Nanobody design against a Burkholderiaceae tail fiber assembly protein

Target, a tail fiber assembly protein from Burkholderiaceae (possibly one domain of it): MKTMTVYQTDHDGCYLYPVVANELALQPDSFNIPYGAVETEPPAAASGMVAQWSNGAWATVLDNRSTALYVASTGAQYPIGGSVEVGGASVSYNGLGPIPSWLTTTAPAAPAGQ

Starting nanobody, numbered sequentially along the chain: EVQLVESGGGLVQPGGSLRLSCAASGRTSSLIIMGWFRQAPGQEREFVALIFIVSGRTDYSDSAKGRFTISRDNAKNTVYLQMNSLKPEDTGVYFCAAGNRSSFDDAYWGQGTQVTVSS

Predicted complex (target, then binder):
């Protein structure tokens, strides 16, 4: 049975893990490729980066999906992907690319009176 | 080294629910990501759900989205998979995985827990 290696992504296109796809029993040279897996091997990503599949290609992007973030104006902990009002517009950040100015990595000082 | 122990599998009827647990022990302070995978007989292991430890960000496979919820106990290095509206297609061995990277390359794996959905 022939196999090929494919590369699973999450729904933002970020690389997750390699998968072995098996040849289909009745269709030679066709493979059972999972949804969201791509055949192109991702580039190596340096620390703090992740490979993202977008528009038919891999790129490495900044990866803040494991970073604790806080809303800059309020100090409230920011759940990645959540909506925040900034200047009357609703904005969000999925953890990929540069941290926008309305977020900070600096944990707020302990609340006054605590 | 990290050790992962899954529990909570079993036999359920279609439409039923199960809650899987994965307890991590050992050198857990460097873990960045944890997740669940499943493998049916004769199939390759497939992604189900993940959670980033610090931020709590989650992601799901298309087959899991809307039915399964991954969560984490902040006081313990334990993640859960709440599985609702189970279908026979969800049958398989469910593996917990944990990694020091934002992918599952070189991840630690548990031994798996069997989930069987059948009428």
């Amino acid at each position: 049975m022939k196999t090929m290696t494919v590369y699973q992504t999450d729904h933002d296109g970020c690389y997750l893990y390699p998968v072995v796809a098996n040849e289909l029993a009745l269709q030679p040279d066709s493979f059972n490729i999972p949804y969201g897996a791509v055949e192109t091997e991702p580039p190596a990503a340096a620390s703090g980066m992740v490979a993202q599949w977008s528009n038919g290609a891999w790129a490495t992007v900044l990866d803040n999906r494991s970073t604790a973030l806080y809303v800059a104006s309020t100090g409230a902990q920011y759940p990645i992907g959540g909506s925040v009002e900034v200047g009357g517009a609703s904005v969000s950040y999925n953890g990929l690319g540069p941290i926008p100015s309305w977020l900070t990595t600096t944990a707020p000082a302990a609340p006054a009176g605590q | 080294e990290v050790q992962l122990v899954e529990s909570g599998g079993g036999l359920v009827q279609p439409g039923g629910s199960l809650r899987l647990s994965c307890a991590a022990s050992g050198r857990t302070s460097s873990l960045i990501i944890m997740g669940w995978f499943r493998q049916a007989p004769g199939q390759e292991r497939e992604f189900v759900a993940l959670i980033f430890i610090v931020s709590g960000r989650t992601d799901y496979s298309d087959s899991a989205k809307g039915r399964f919820t991954i969560s984490r106990d902040n006081a313990k290095n334990t993640v859960y998979l709440q599985m609702n509206s189970l279908k026979p297609e969800d049958t398989g061995v469910y593996f917990c995985a944990a990694g020091n990277r934002s992918s599952f390359d070189d991840a630690y794996w548990g031994q798996g827990t069997q989930v069987t959905v059948s009428s």

All structures and binding effects described here were computed, not measured.

1. The first mutant changed the nanobody from F to Y at position 52 and from D to S at position 59, both in CDR2. F52 had rested against the target's R65 and S66, while D59 had hydrogen-bonded to target H11, close to the like charge of target D10. The modelled interface deteriorated sharply, and the starting design was kept. No reliable pose emerged, so the added hydroxyl and the lost carboxylate could not be judged separately.

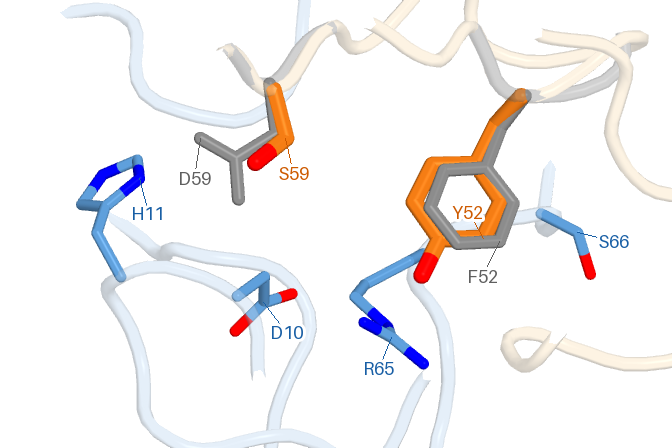
F to Y at position 52 and D to S at position 59, overlaid on the earlier pose, with old side chains gray, new ones orange and target D10, H11, R65 and S66 blue. Dashes in these pictures mark polar contacts in a single prediction; some don't hold up in repeat predictions, and the text doesn't count them.

2. Three replacements came next: R to K at position 57 in CDR2, with N to R at position 100 and S to Q at position 103 in CDR3. R57 had formed a salt bridge with target D12 and lain against target R65 and I80. N100 had no consistent partner, and S103 had touched target Y15 and L16. The modelled interface improved, making this the best design so far. K57 and Q103 preserved those contacts, R100 found no steady partner, and the nanobody's V54 gained contact with target S66. Lysine no longer held its charge close to R65, which may have eased repulsion, although no replacement was tested alone.

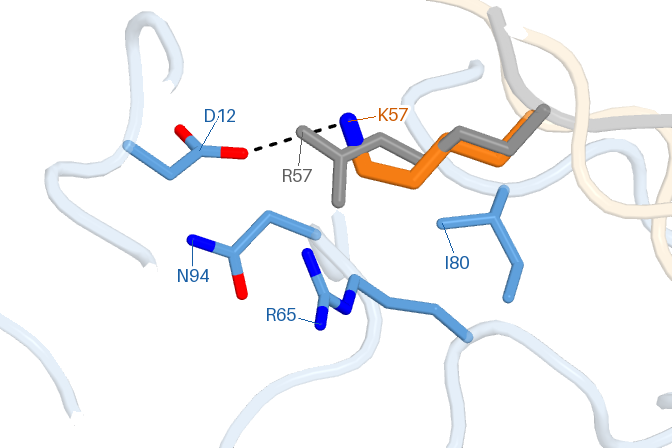
R to K at position 57, with target D12, R65, I80 and N94.

3. This mutant combined L to I at position 50, D to G at position 59 and D to Y at position 105. In CDR2, L50 had contacted target L16 and D59 target H11; in CDR3, D105 had hydrogen-bonded to target Y15. A large deterioration of the modelled interface followed, and all three were dropped. The nanobody could not be placed with confidence, leaving altered packing, lost hydrogen bonds and crowding by tyrosine all possible.

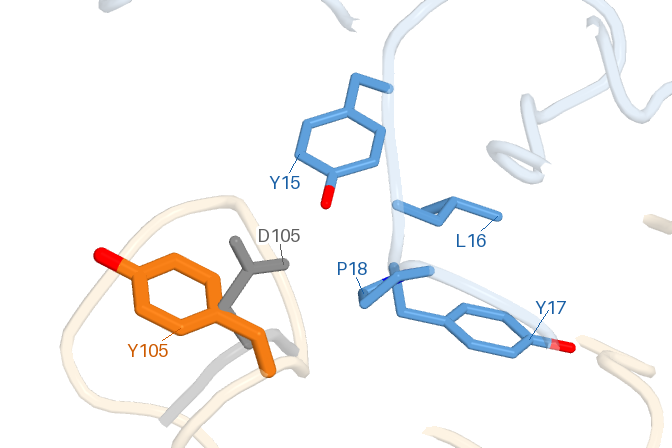
D to Y at position 105, with target Y15, L16, Y17 and P18.

4. A single replacement, F to L at position 52, removed the ring lying against target R65 and S66. The modelled interface deteriorated greatly, so F52 stayed. There was no dependable pose to inspect, but hydrophobicity alone seemed insufficient: the shorter, branched leucine probably could not cover this target loop as the flat ring had.

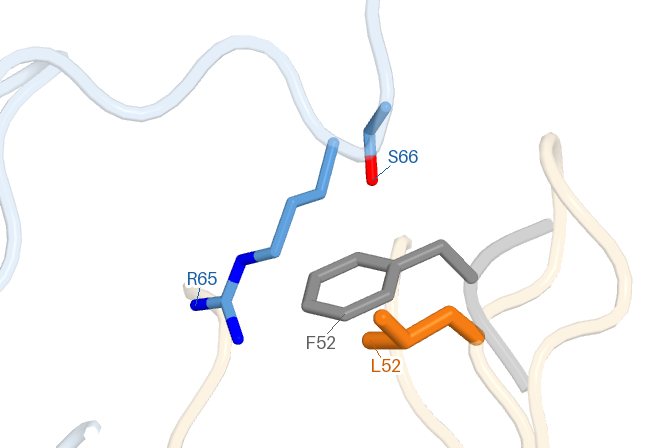
F to L at position 52, with target R65 and S66.

5. In CDR3, S to Y at position 102 replaced a small residue that had hydrogen-bonded to target D63. This caused a severe deterioration in the modelled interface, and serine was retained. The prediction settled on no clear arrangement. Both residues carry a hydroxyl, but tyrosine holds it much farther from the backbone, on a ring that may not have fitted.

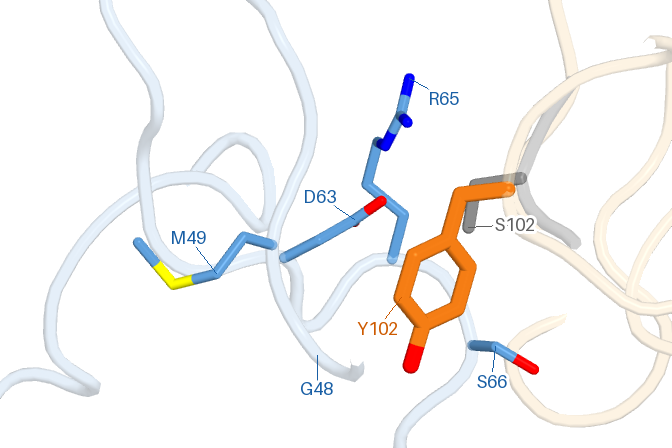
S to Y at position 102, with target G48, M49, D63, R65 and S66.

6. The same partner of target D63 was changed again, from S to Q at position 102. The modelled interface deteriorated, and S102 remained. Glutamine kept a hydrogen bond to D63 and added one to the backbone of target M49, so the contacts did not explain the loss. Fitting and immobilizing a longer side chain may have cost more than the extra bond returned.

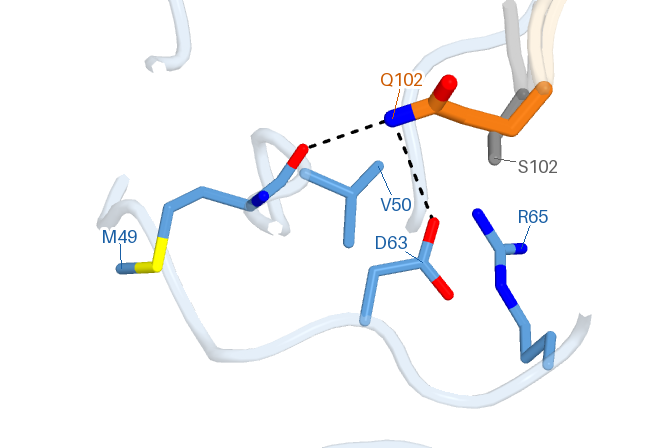
S to Q at position 102, with target M49, V50, D63 and R65.

7. The next mutant carried F to I at position 52, K to R at position 57 and F to L at position 104. F52 had covered target R65 and S66, and K57 had paired with target D12. In CDR3, F104 had met target L16 through both packing and a backbone-to-backbone hydrogen bond. The modelled interface deteriorated steeply, and the mutant was discarded. No credible pose was found. Losing two aromatic surfaces was a plausible cause, though inseparable from the return of arginine.

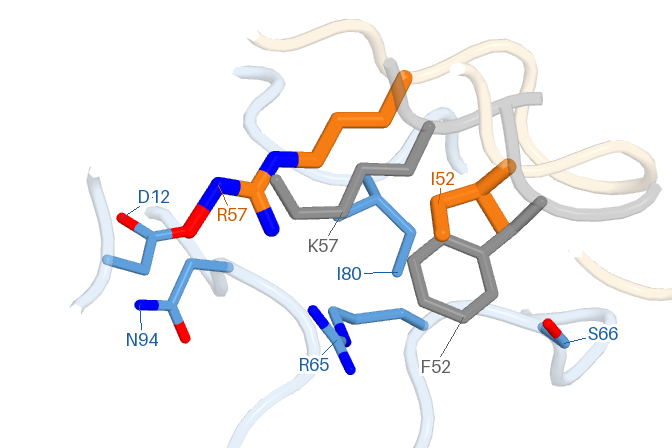
K to R at position 57 and F to I at position 52, with target D12, R65, S66, I80 and N94.

8. Replacing V with G at position 54 removed a CDR2 side chain that had leaned on target S66 and A68. The modelled interface improved, and this became the best design so far. Glycine only grazed those residues, but its neighbour S55 regained the packing against target S66 seen in the starting design. Less bulk, or a freer backbone, probably let CDR2 settle more comfortably on the target loop.

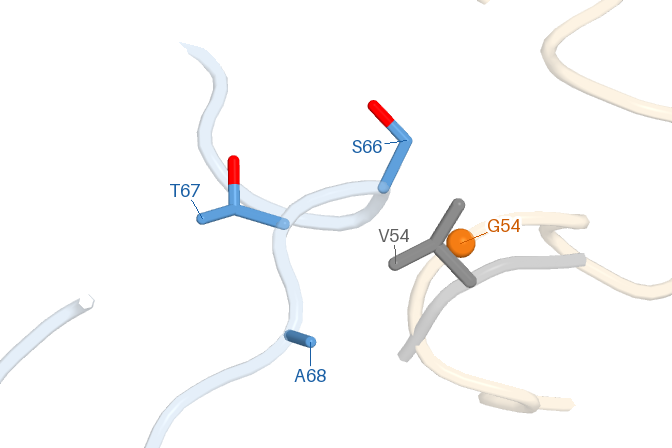
V to G at position 54, with target S66, T67 and A68.

9. With G54 in place, F to L at position 52 was tried again, taking the ring away from target R65 and S66. Once more the modelled interface deteriorated greatly, and F52 was kept. The complex had no trustworthy pose, suggesting that any freedom gained in CDR2 could not make up for leucine's shape.

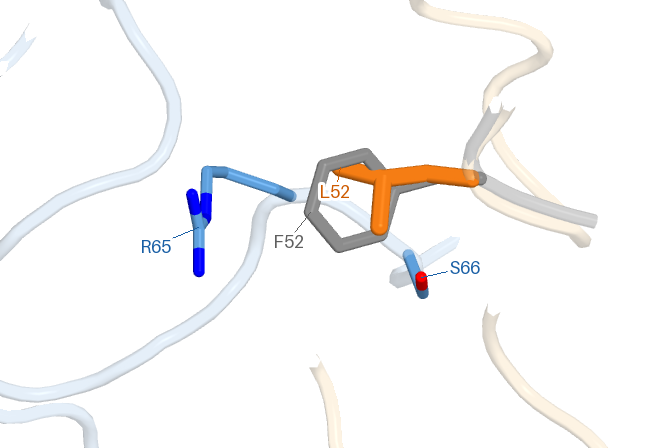
F to L at position 52, beside target R65 and S66.

10. This mutant paired F to M at position 52 with Q to H at position 103. F52 had contacted target R65 and S66, and Q103 target Y15 and L16. The modelled interface deteriorated, so neither was adopted. Both new residues kept the same partners, leaving no visible explanation. The pose did survive, unlike with leucine, hinting that a long side chain could partly stand in for the ring.

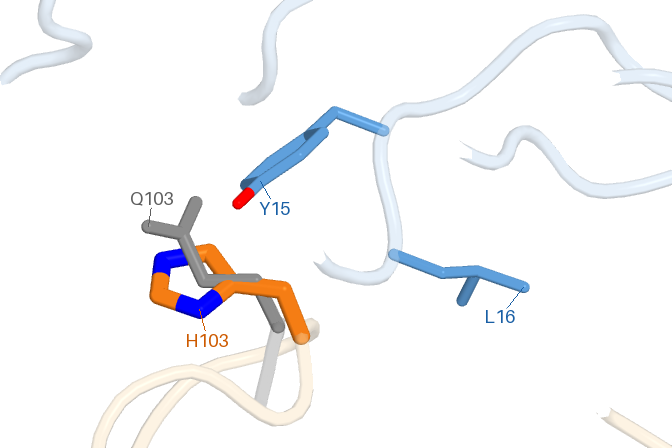
Q to H at position 103, with target Y15 and L16.

11. F to V at position 52 came with D to A at position 59, shortening both the residue on target R65 and S66 and the one hydrogen-bonded to target H11. The deterioration of the modelled interface was large, and the best design so far stood. No convincing pose remained. Lost reach at 52 would fit the leucine results, but alanine's inability to form side-chain hydrogen bonds could also have mattered.

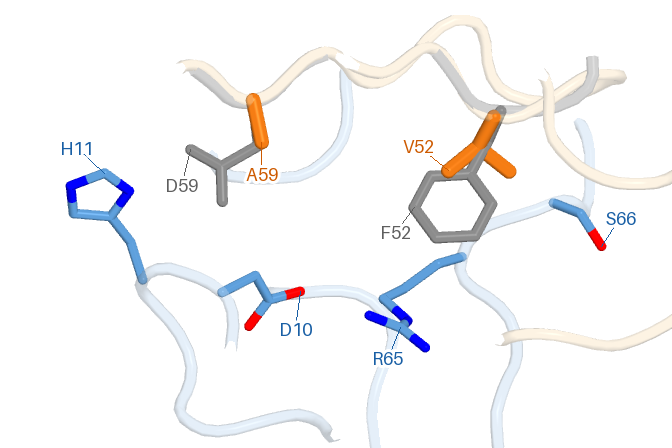
D to A at position 59 and F to V at position 52, overlaid on the earlier pose with target D10, H11, R65 and S66.

12. Here F to Y at position 52 joined Q to K at position 103 and F to S at position 104. The old residues had lain against the target, respectively, at R65 and S66, at Y15 and L16, and at L16. The modelled interface deteriorated heavily, and none was carried forward. Without a reliable structure the cause stayed open, although serine would offer target L16 little nonpolar surface.

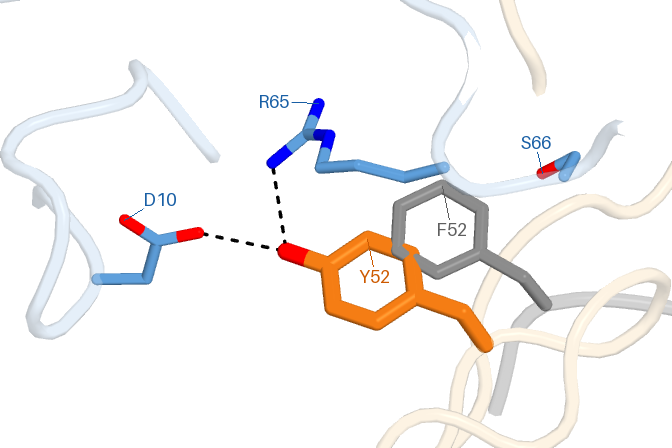
F to Y at position 52, with target D10, R65 and S66.

13. R to I at position 101 altered a CDR3 residue that had made no lasting contact with the target. The modelled interface deteriorated sharply, so R101 stayed. The mutant could not be placed confidently, and the earlier contacts gave no reason why. A hydrophobic, beta-branched residue may have reshaped the loop that presented positions 102 to 104.

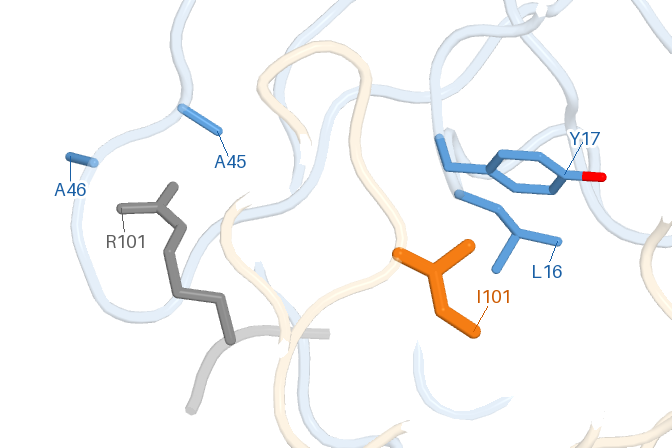
R to I at position 101, overlaid on the earlier pose with target L16, Y17, A45 and A46.

14. This mutant had I to V at position 32 in CDR1, F to L at position 52 and D to P at position 59. I32 had brushed target S66, F52 had covered target R65 and S66, and D59 had bonded to target H11. A severe deterioration of the modelled interface ruled it out. No clear pose was obtained. Leucine at 52 had already done as much alone, so little could be learned about the other two.

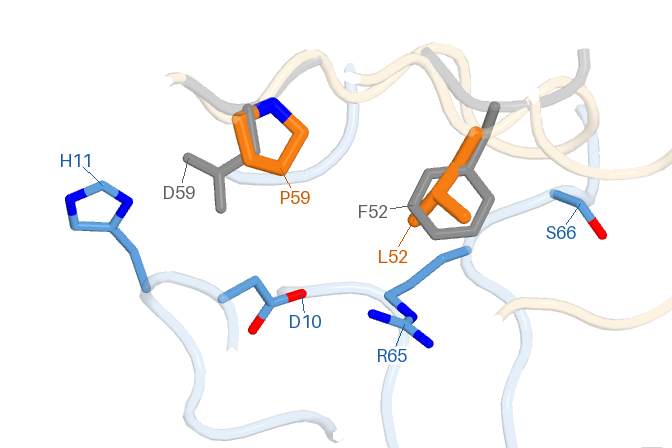
F to L at position 52 and D to P at position 59, overlaid on the earlier pose with target D10, H11, R65 and S66.

15. F to R at position 52 was combined with D to G at position 105. F52 had rested on target R65 and S66, while D105 had hydrogen-bonded to target Y15 and touched target P18. The modelled interface improved, and both entered the best design so far. R52 preserved the packing and added a hydrogen bond to S66, despite the like charge of R65 nearby. G105 only skimmed target Y15, L16 and P18. The nanobody's I32 and S55 gained backbone hydrogen bonds to S66, whereas its F47 lost one to target Y17 and its K57 parted from target D12 and R65. Arginine's long chain and flat, polar tip may have supplied a ring's coverage along with hydrogen bonding, but its contribution could not be separated from glycine's.

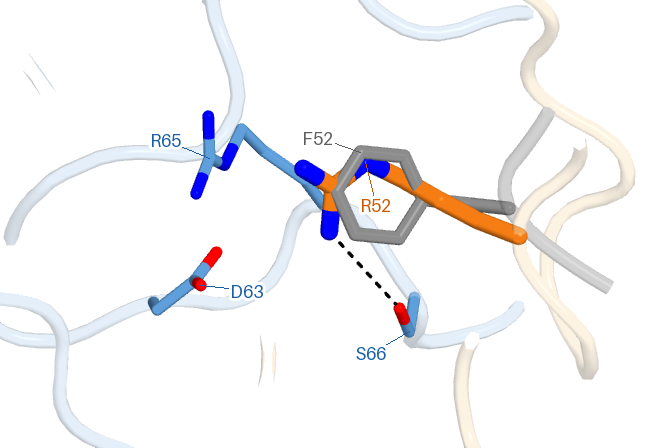
F to R at position 52, with target D63, R65 and S66.

16. G to I at position 54 put a branched side chain where glycine had lightly touched target S66, A68 and Q77. The modelled interface deteriorated, and G54 was retained. Isoleucine made only glancing contact with S66 and A68. Although the nanobody's F47 recovered its bond to target Y17, its I32 and S55 lost their backbone bonds to S66. As with valine, bulk here seemed to hinder the neighbours' fit.

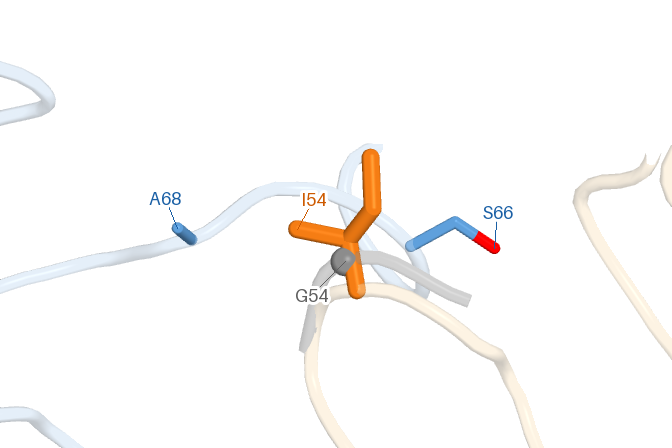
G to I at position 54, with target S66 and A68.

17. R to S at position 52 shortened the residue that had lain along target R65 and hydrogen-bonded to target S66. The modelled interface deteriorated greatly, leaving R52 in place. No dependable pose emerged. Serine removed the like-charge pairing and could still form hydrogen bonds, but probably lacked the reach to pack against the loop.

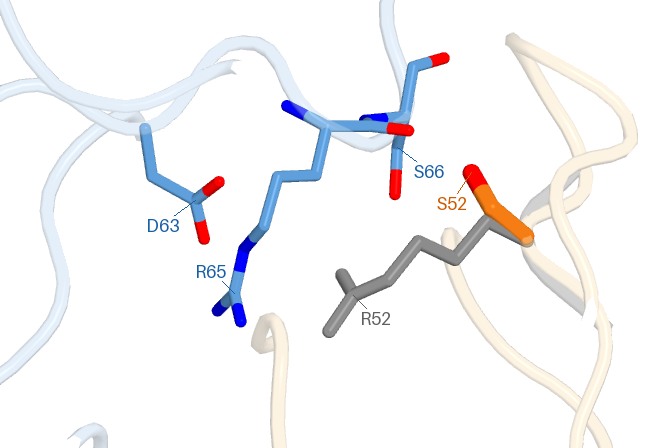
R to S at position 52, overlaid on the earlier pose with target D63, R65 and S66.

18. G to S at position 54 was paired with G to A at position 105. G54 had grazed target S66, A68 and Q77, and G105 target Y15, L16 and P18. The modelled interface deteriorated steeply, and both glycines were kept. S54 made little contact, while A105 packed against Y15 and P18. Elsewhere in the nanobody, F47 regained its bond to target Y17, D59 approached the like charge of target D10, and S55 lost its backbone bond to target S66. Either small addition may have shifted the nanobody's seating, though the contacts hardly explained so large a loss.

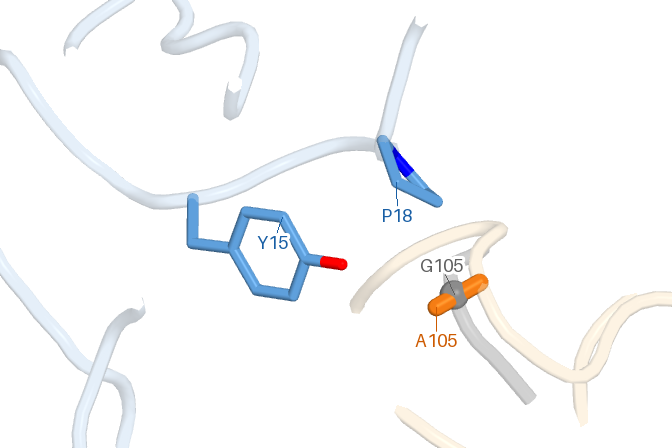
G to A at position 105, with target Y15 and P18.

The best design overall was mutant 15, whose modelled interface was confidently predicted and greatly improved over the start: EVQLVESGGGLVQPGGSLRLSCAASGRTSSLIIMGWFRQAPGQEREFVALIRIGSGKTDYSDSAKGRFTISRDNAKNTVYLQMNSLKPEDTGVYFCAAGRRSQFGDAYWGQGTQVTVSS

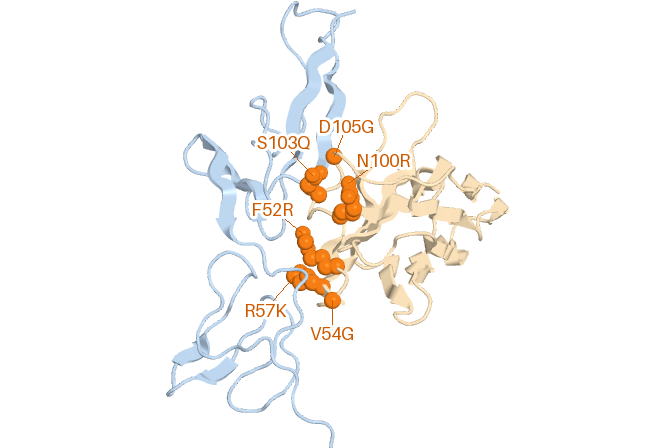
The whole final complex, with the target pale blue, the nanobody pale orange and side chains that differ from the start as orange spheres.

This design carried six replacements: F to R at position 52, V to G at position 54, R to K at position 57, N to R at position 100, S to Q at position 103 and D to G at position 105.

The predictions favored a binder that held two patches of the target. At the target loop containing D63, R65 and S66, they favored a long, flat-ended side chain at binder position 52: arginine in the best design, or phenylalanine before it. They also favored glycine at 54 and a small hydrogen-bonding serine at 102. The binder's I32 and S55 secured this loop through backbone hydrogen bonds, and its K57 rested on target I80.

At target Y15, L16 and Y17, the favored design relied mostly on packing. Its framework residues F37 and F47 met Y17, its L50 and F104 met L16, and its Q103 spanned Y15 and L16. F104 also paired its backbone with that of L16, with glycine following at 105.

The predictions argued against short or branched aliphatic residues at 52, bulk at 54 or 102, and isoleucine in place of R101, even though that arginine had no steady target contact. Replacements of D59 and F104 fared badly only alongside other changes, so the case for preserving them was less certain.